The target was a MarR-type helix-turn-helix protein from Actinomycetes. Its binding site was a mostly helical surface, with adjoining loops, that mixed charged and hydrophobic side chains.

Target sequence: MPPTEQELDVVDEIAASFEREGLPLITGRVIGWLLISDPPEQSAAQLAEVLGVSRSSISTATRMLTPGGLVERVRTRDSRVELFRIAPDGWSRMLAERHARATAFRRVLEHGLDVLADEPDARRDRLVNVHELYLFLESELPALWERWESRRTGGDR

Starting binder, a 65-residue minibinder: SDDDDGGISERKLRLILAVIKYFFSKFYRYIEEHPDDDDEEVKKEYDKMMDGIYLAVILILLSDD

A model of the two together, with the target as the first chain:
């Protein structure tokens, strides 16, 4: 079914939010539609039609969105047409990837602090502050995510 | 605050956003120029982009305002 004007307004608001984070506008519009579409799975042709853009633009946007795990390709055994959807765990996979990067970076910060071990506080303070932030994130994000997962699966329902 | 002293002034925030836009634009162009690369190669390029963003943001955060 074609989208309502209100549905397109939501898509545009979601896209604007992602554009402020640096994503190309078309990529955010694909996310926005896939978050609200019925059915949840959409072909490249459906995405192009709904969003008023070329199949080439959709191919590029979906290829940007699949490596991080937010969007996944779905194929039926009887069709050569690829479908796309927000992966059921796509947001958690994106967050997990960001957590792994924060852990890797925290280790780089620790190496830097070791290099500066004998230096005055004034020289070390910027690095100490960033290190403390990343330690906090590394400690808190898994716990925060676990609380979300408990609520999302209904917790005690 | 937008910049809690060790953090993000409005100028730094604008630089960070520019870096993010630069890397996503570069990745977008990569995809356009390599339509035949498989998912594994695209993932490698995505990871390179994300690592580049992460490093550049950190360098901005550590720089003098």
């Amino acid at each position: 079914m074609p989208p309502t004007e209100q549905e397109l307004d939501v898509v545009d608001e979601i896209a604007a939010s992602f554009e402020r984070e640096g994503l190309p506008l078309i990529t955010g519009r694909v996310i926005g539609w896939l978050l609200i579409s019925d059915p949840p799975e959409q072909s490249a042709a459906q995405l192009a039609e709904v969003l008023g853009v070329s199949r080439s633009s959709i191919s590029t946007a979906t290829r940007m969105l699949t490596p991080g795990g937010l969007v996944e390709r779905v194929r039926t055994r009887d069709s050569r047409v690829e479908l796309f959807r927000i992966a059921p765990d796509g947001w958690s996979r994106m967050l997990a990837e960001r957590h792994a990067r924060a852990t890797a970076f925290r280790r780089v910060l620790e190496h830097g602090l070791d290099v500066l071990a004998d230096e005055p506080d004034a020289r070390r303070d910027r690095l100490v502050n960033v290190h403390e932030l990343y330690l906090f994130l590394e400690s808190e994000l898994p716990a925060l995510w676990e609380r979300w997962e408990s609520r999302r699966t209904g917790g005690d329902r | 605050s937008d910049d809690d002293d060790g953090g993000i002034s409005e100028r730094k925030l604008r630089l960070i956003l520019a870096v993010i836009k630069y890397f996503f634009s570069k990745f977008y162009r990569y995809i356009e120029e390599h339509p035949d690369d498989d998912d594994e190669e695209v993932k490698k390029e995505y990871d390179k982009m994300m690592d580049g963003i992460y490093l550049a943001v950190i360098l901005i955060l550590l720089s003098d305002d």

None of these binders was made or assayed, so every structure and outcome is a prediction. Each design mutated the incumbent, the best binder so far, and was compared with it.

The first design combined Tyr28Lys and Ile31Thr in the binder's first helix, and predicted affinity scarcely moved. Tyr28 had lain against target Pro24, Ile26, Thr60 and Met64, whereas lysine reached only Pro24 and Met64. Thr31 stayed against target Thr60 and Arg63 but lost the backbone hydrogen bond to the latter. These contacts seemed dispensable, and the starting binder remained the incumbent.

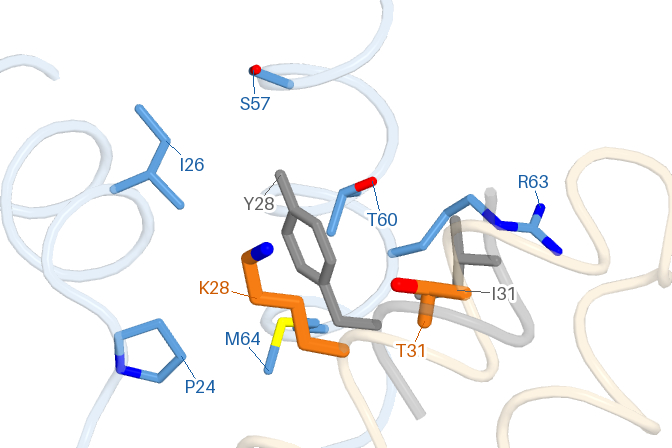
Tyr28Lys and Ile31Thr near target Pro24, Thr60, Arg63 and Met64, with old side chains gray, new ones orange and target residues blue. Each close-up shows one of several predicted models, with close polar atoms joined by dashes; the text counts only contacts that most of the models share.

Ile20Lys in the first helix and Tyr54Phe in the second were together predicted to stabilize the complex greatly. Ile20 had rested against target Gly22; lysine instead formed a salt bridge with target Glu21. Phe54 gave up tyrosine's hydrogen bond to target Tyr134, kept its packing with Arg101, Phe105 and Tyr134, and added Ala102. Charge pairing, a better nonpolar fit or both could have been responsible. This design became the incumbent.

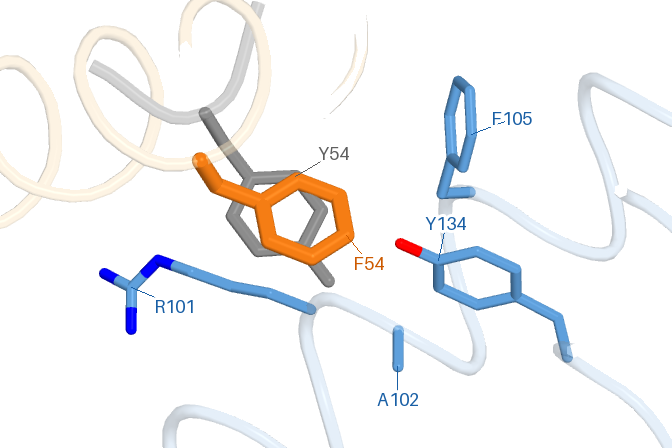
Tyr54Phe beside target Arg101, Ala102, Phe105 and Tyr134.

With Leu17Tyr and Tyr28Glu, both in the first helix, predicted affinity rose. Leu17 had only grazed the target, but the longer tyrosine lay against target Glu19 and Arg20 and hydrogen-bonded to Glu19, which also gained a salt bridge from binder Lys21. Glu28 retained target Pro24 and Met64 while losing Ile26 and Thr60. The new polar network plausibly supplied the gain, although neither mutation was tried alone. Both were carried into the new incumbent.

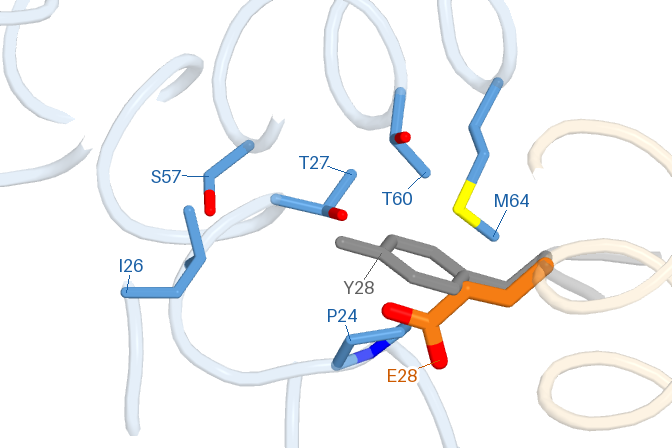
Tyr28Glu near target Pro24, Ile26, Thr60 and Met64.

The design bearing Lys20Ile and Glu32Met was expected to be a weaker binder and was discarded. Ile20 returned to target Gly22, giving up the salt bridge to Glu21, and binder Tyr17 and Lys21 lost their bonds to target Glu19. Further along the helix, Met32 made less contact with target Thr60 than glutamate had. The broken polar network was a likely cause.

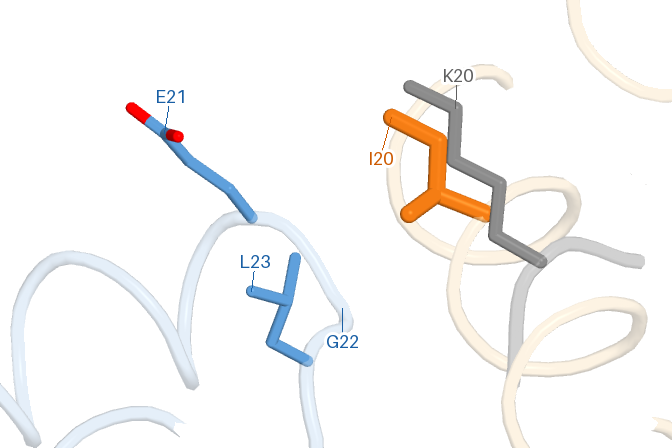
Lys20Ile beside target Glu21, Gly22 and Leu23.

Phe24Tyr, in the first helix, and Asp47Asn, in the second, lowered predicted affinity and were dropped. Either ring at position 24 met target Gly22 and Leu23. Neutral Asn47 escaped aspartate's proximity to the like-charged target Glu97 but sacrificed the salt bridge to Arg101. Binder Met50 and Phe54 also lost contact with that arginine, a wider loosening that may have mattered.

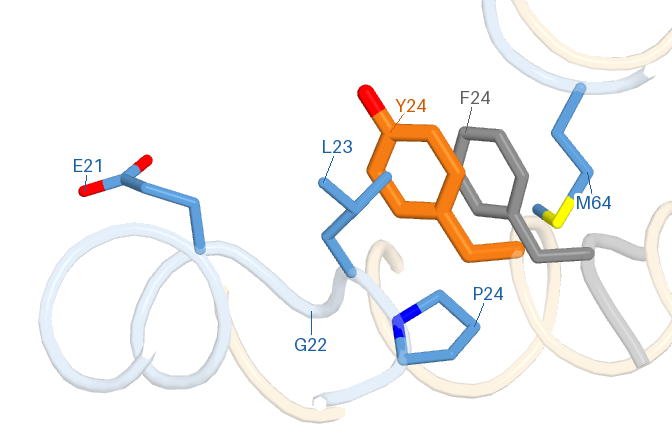
Phe24Tyr near target Gly22, Leu23 and Pro24.

Pairing Phe24Tyr with Asp64Pro left predicted affinity about level, and the incumbent stood. Tyr24 again matched phenylalanine's contacts, while position 64, in the binder's tail, had no persistent partner as either residue. This pointed toward Asp47Asn as the source of the previous loss.

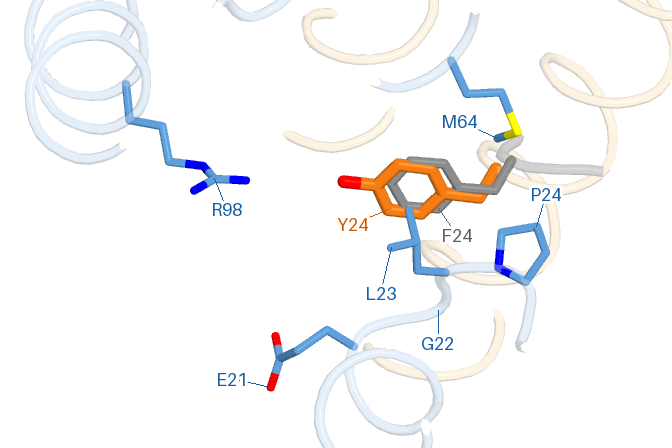
Phe24Tyr with target Gly22, Leu23 and Met64.

Lys21Arg and Phe27Met, both in the first helix, were predicted to destabilize the complex and were not kept. Arg21 hydrogen-bonded to the backbone of target Gly22 instead of pairing with Glu19, so conserving the charge did not conserve the salt bridge. Met27 still touched target Met64, though a flexible chain may have covered it less well than a ring.

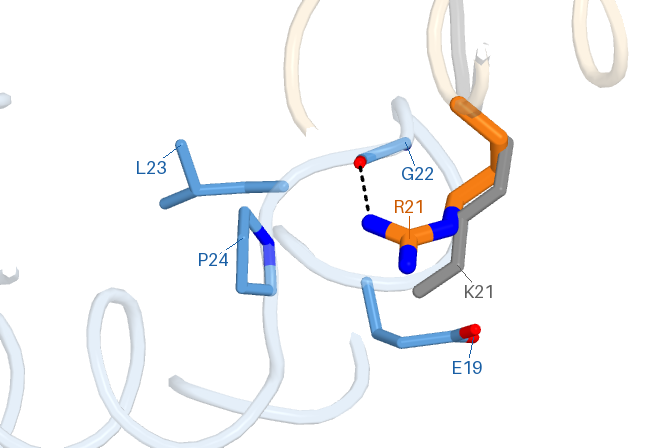
Lys21Arg near target Glu19 and Gly22.

Predicted affinity held roughly steady with Asp47Gly and Ile58Glu in the second helix, leaving the incumbent in place. Gly47 lost both the salt bridge to target Arg101 and the repulsion from Glu97. Glu58 traded isoleucine's contact with target Phe105 for a hydrogen bond to Tyr134. Unless that bond compensated, the missing salt bridge alone could not explain the earlier result with Asn47.

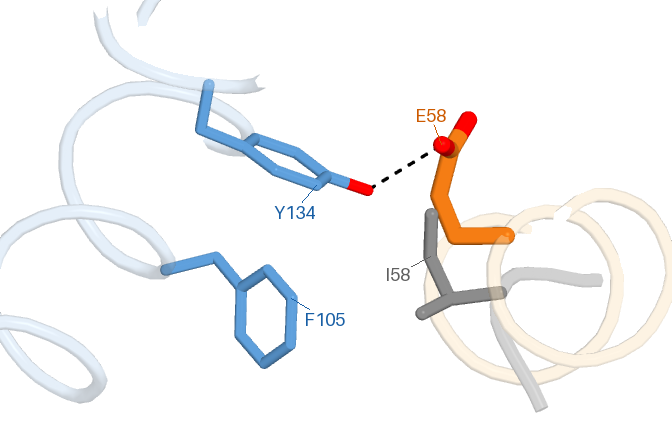
Ile58Glu beside target Phe105 and Tyr134.

Asp51Lys and Ile58Pro, in the same helix, gave a design expected to bind more weakly, and it was set aside. Lys51 replaced a salt bridge to target Arg101 with a like charge that made only glancing contact. Pro58 kept target Phe105 but lost Tyr134, and proline, lacking an amide hydrogen, tends to disrupt helices. Either could have been costly.

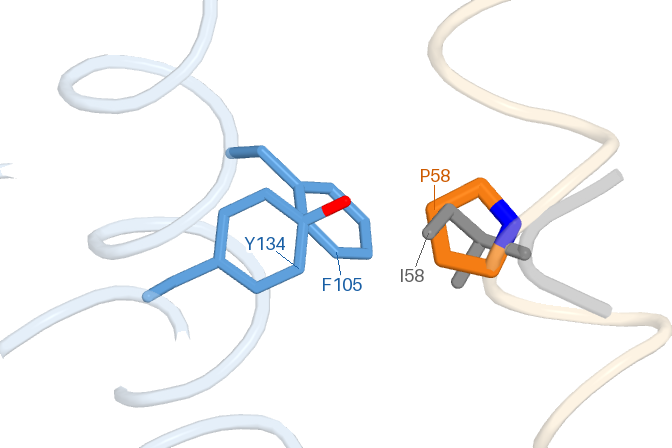
Ile58Pro beside target Phe105 and Tyr134.

Predicted affinity fell with Lys21Glu and Pro35Ala, so neither was retained. Glu21 could not pair with the acidic target Glu19, and binder Tyr17 lost its hold there too. In the loop between the binder's helices, position 35 only brushed target Arg63 before and after, although neighboring His34 lost its backbone hydrogen bond to that arginine. The charge reversal was the more obvious suspect.

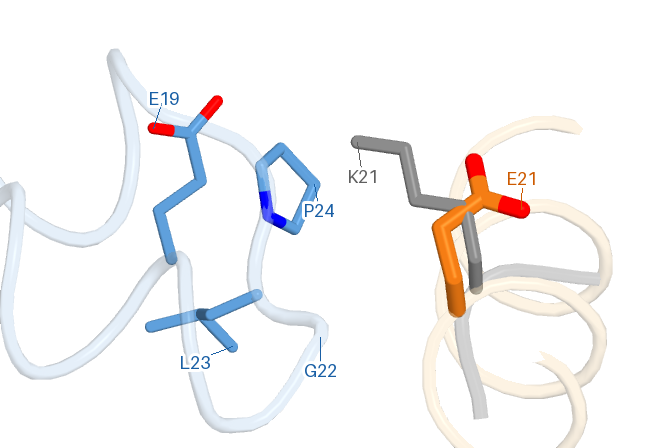
Lys21Glu near target Glu19 and Gly22.

Phe24Tyr with Asp37Ala made no clear difference to predicted affinity, and the incumbent stayed. Tyr24 still covered target Gly22 and Leu23. Ala37, in the connecting loop, preserved the hydrogen bond to target Arg63, which used the backbone and so needed no carboxylate.

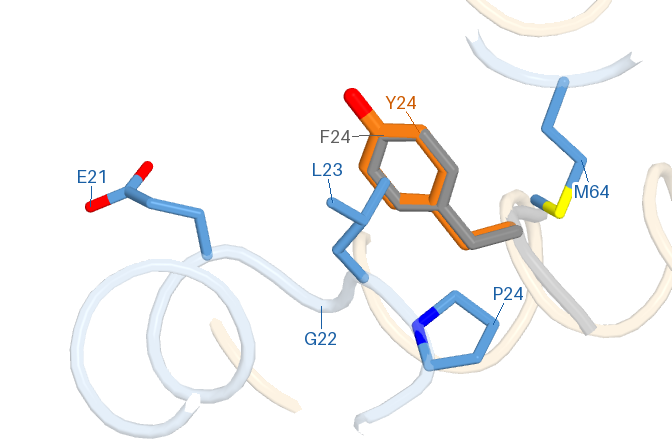
Phe24Tyr alongside target Gly22, Leu23 and Pro24.

The design with Ile58Thr and Leu62Gln, late in the second helix, was expected to bind about as well as the incumbent and did not replace it. Thr58 kept target Phe105 and Tyr134 and hydrogen-bonded to the latter. Gln62 kept leucine's contact with target Val130 and added a hydrogen bond to the backbone of Arg126. The new bonds may only have repaid the cost of shedding water.

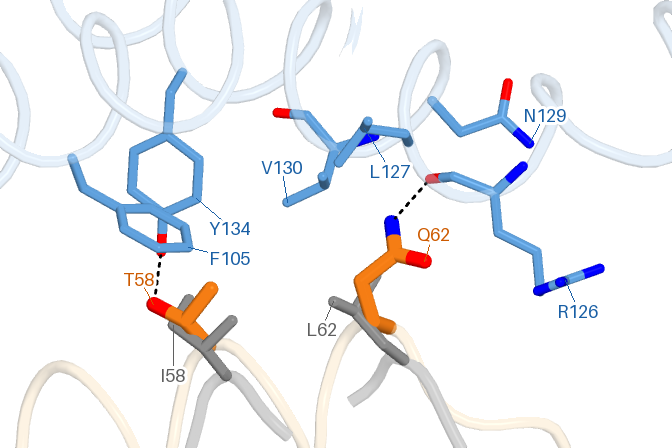
Ile58Thr and Leu62Gln near target Phe105, Arg126, Val130 and Tyr134.

Combining Phe24Tyr with Ala56Ser was predicted to leave the complex about as stable, so the incumbent was unchanged. The added hydroxyl at position 24 again brought no new bond, and position 56, in the second helix, had no lasting target contact in either form.

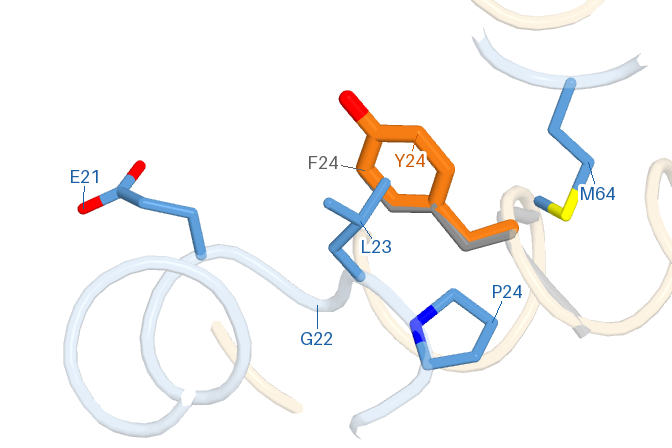
Phe24Tyr near target Glu21, Gly22 and Leu23.

For Lys20Leu with Phe27Asn, predicted affinity fell sharply, and the design was rejected. Leu20 touched target Glu21 but could form no salt bridge, and binder Tyr17 and Lys21 again lost their bonds to target Glu19. Small, polar Asn27 hardly reached target Met64. Losing charge pairing and hydrophobic cover together could account for the size of the drop.

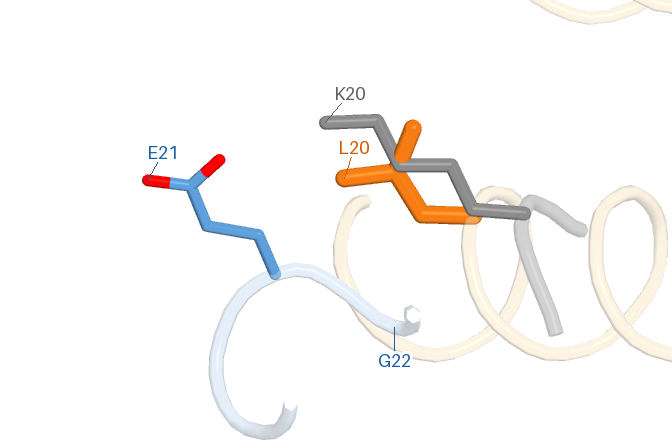
Lys20Leu beside target Glu21 and Gly22.

Asp37Glu and Tyr46Phe were predicted to destabilize the complex and were not adopted. Glu37 lost the backbone hydrogen bond to target Arg63 that aspartate and alanine had both allowed. Phe46, in the second helix, still met target Pro67 and Gly68, but binder Met50 and Phe54 slipped from target Arg101. The contacts did not reveal which mutation caused that shift.

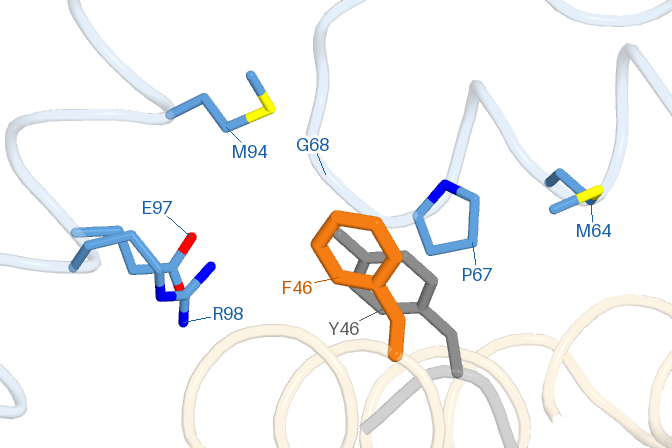
Tyr46Phe near target Pro67 and Gly68.

With Ile31Val and Phe54Asp, predicted affinity was little changed, and the incumbent was retained. Val31 preserved isoleucine's contacts with target Thr60 and Arg63. Asp54 exchanged aromatic packing for salt bridges to target Arg98 and Arg101, while binder Asp51 lost its bridge to Arg101. Charge pairing apparently could substitute for the ring here.

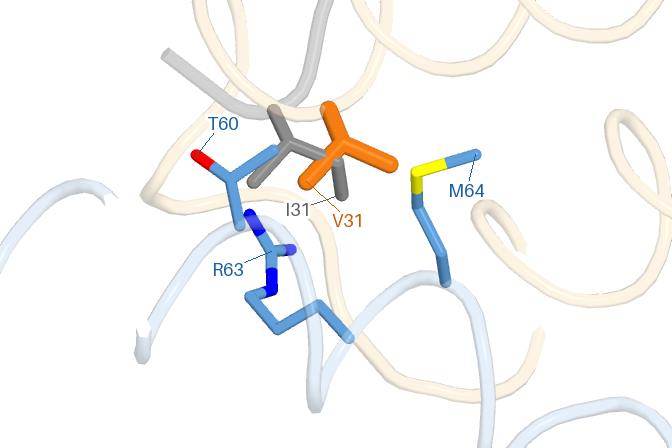
Ile31Val beside target Thr60, Arg63 and Met64.

The best design overall carried Leu17Tyr, Ile20Lys, Tyr28Glu and Tyr54Phe, and was expected to be a much stronger binder than the starting sequence.

Final sequence: SDDDDGGISERKLRLIYAVKKYFFSKFERYIEEHPDDDDEEVKKEYDKMMDGIFLAVILILLSDD

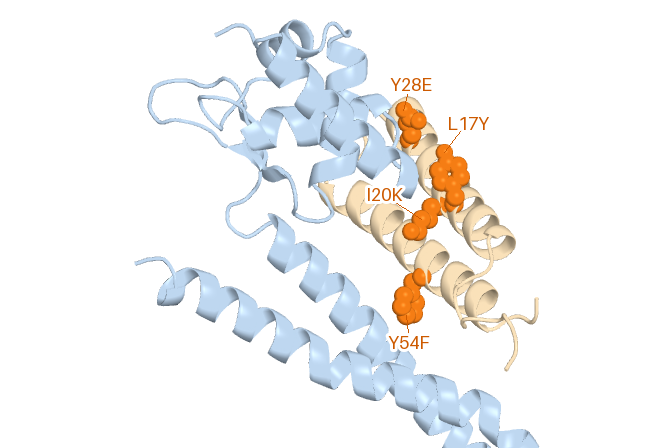
The whole final complex, with the target pale blue, the binder pale orange and side chains differing from the start as orange spheres.

Because mutations came in pairs, individual preferences remained inferences. The predictions most consistently favored binder Tyr17, Lys20 and Lys21 against target Glu19 and Glu21. They also favored an aromatic ring at binder position 24, phenylalanine at 27 against target Met64, and a loop whose backbone bonded to target Arg63. In the binder's second helix, they favored keeping Asp47 and Asp51 near target Arg101, with either phenylalanine or aspartate at 54. Binder positions 28, 31, 58 and 62 accepted polar residues. The changes to avoid, on these predictions, were hydrophobic residues at 20, arginine or glutamate at 21, asparagine at 27 or 47, lysine at 51 and proline at 58.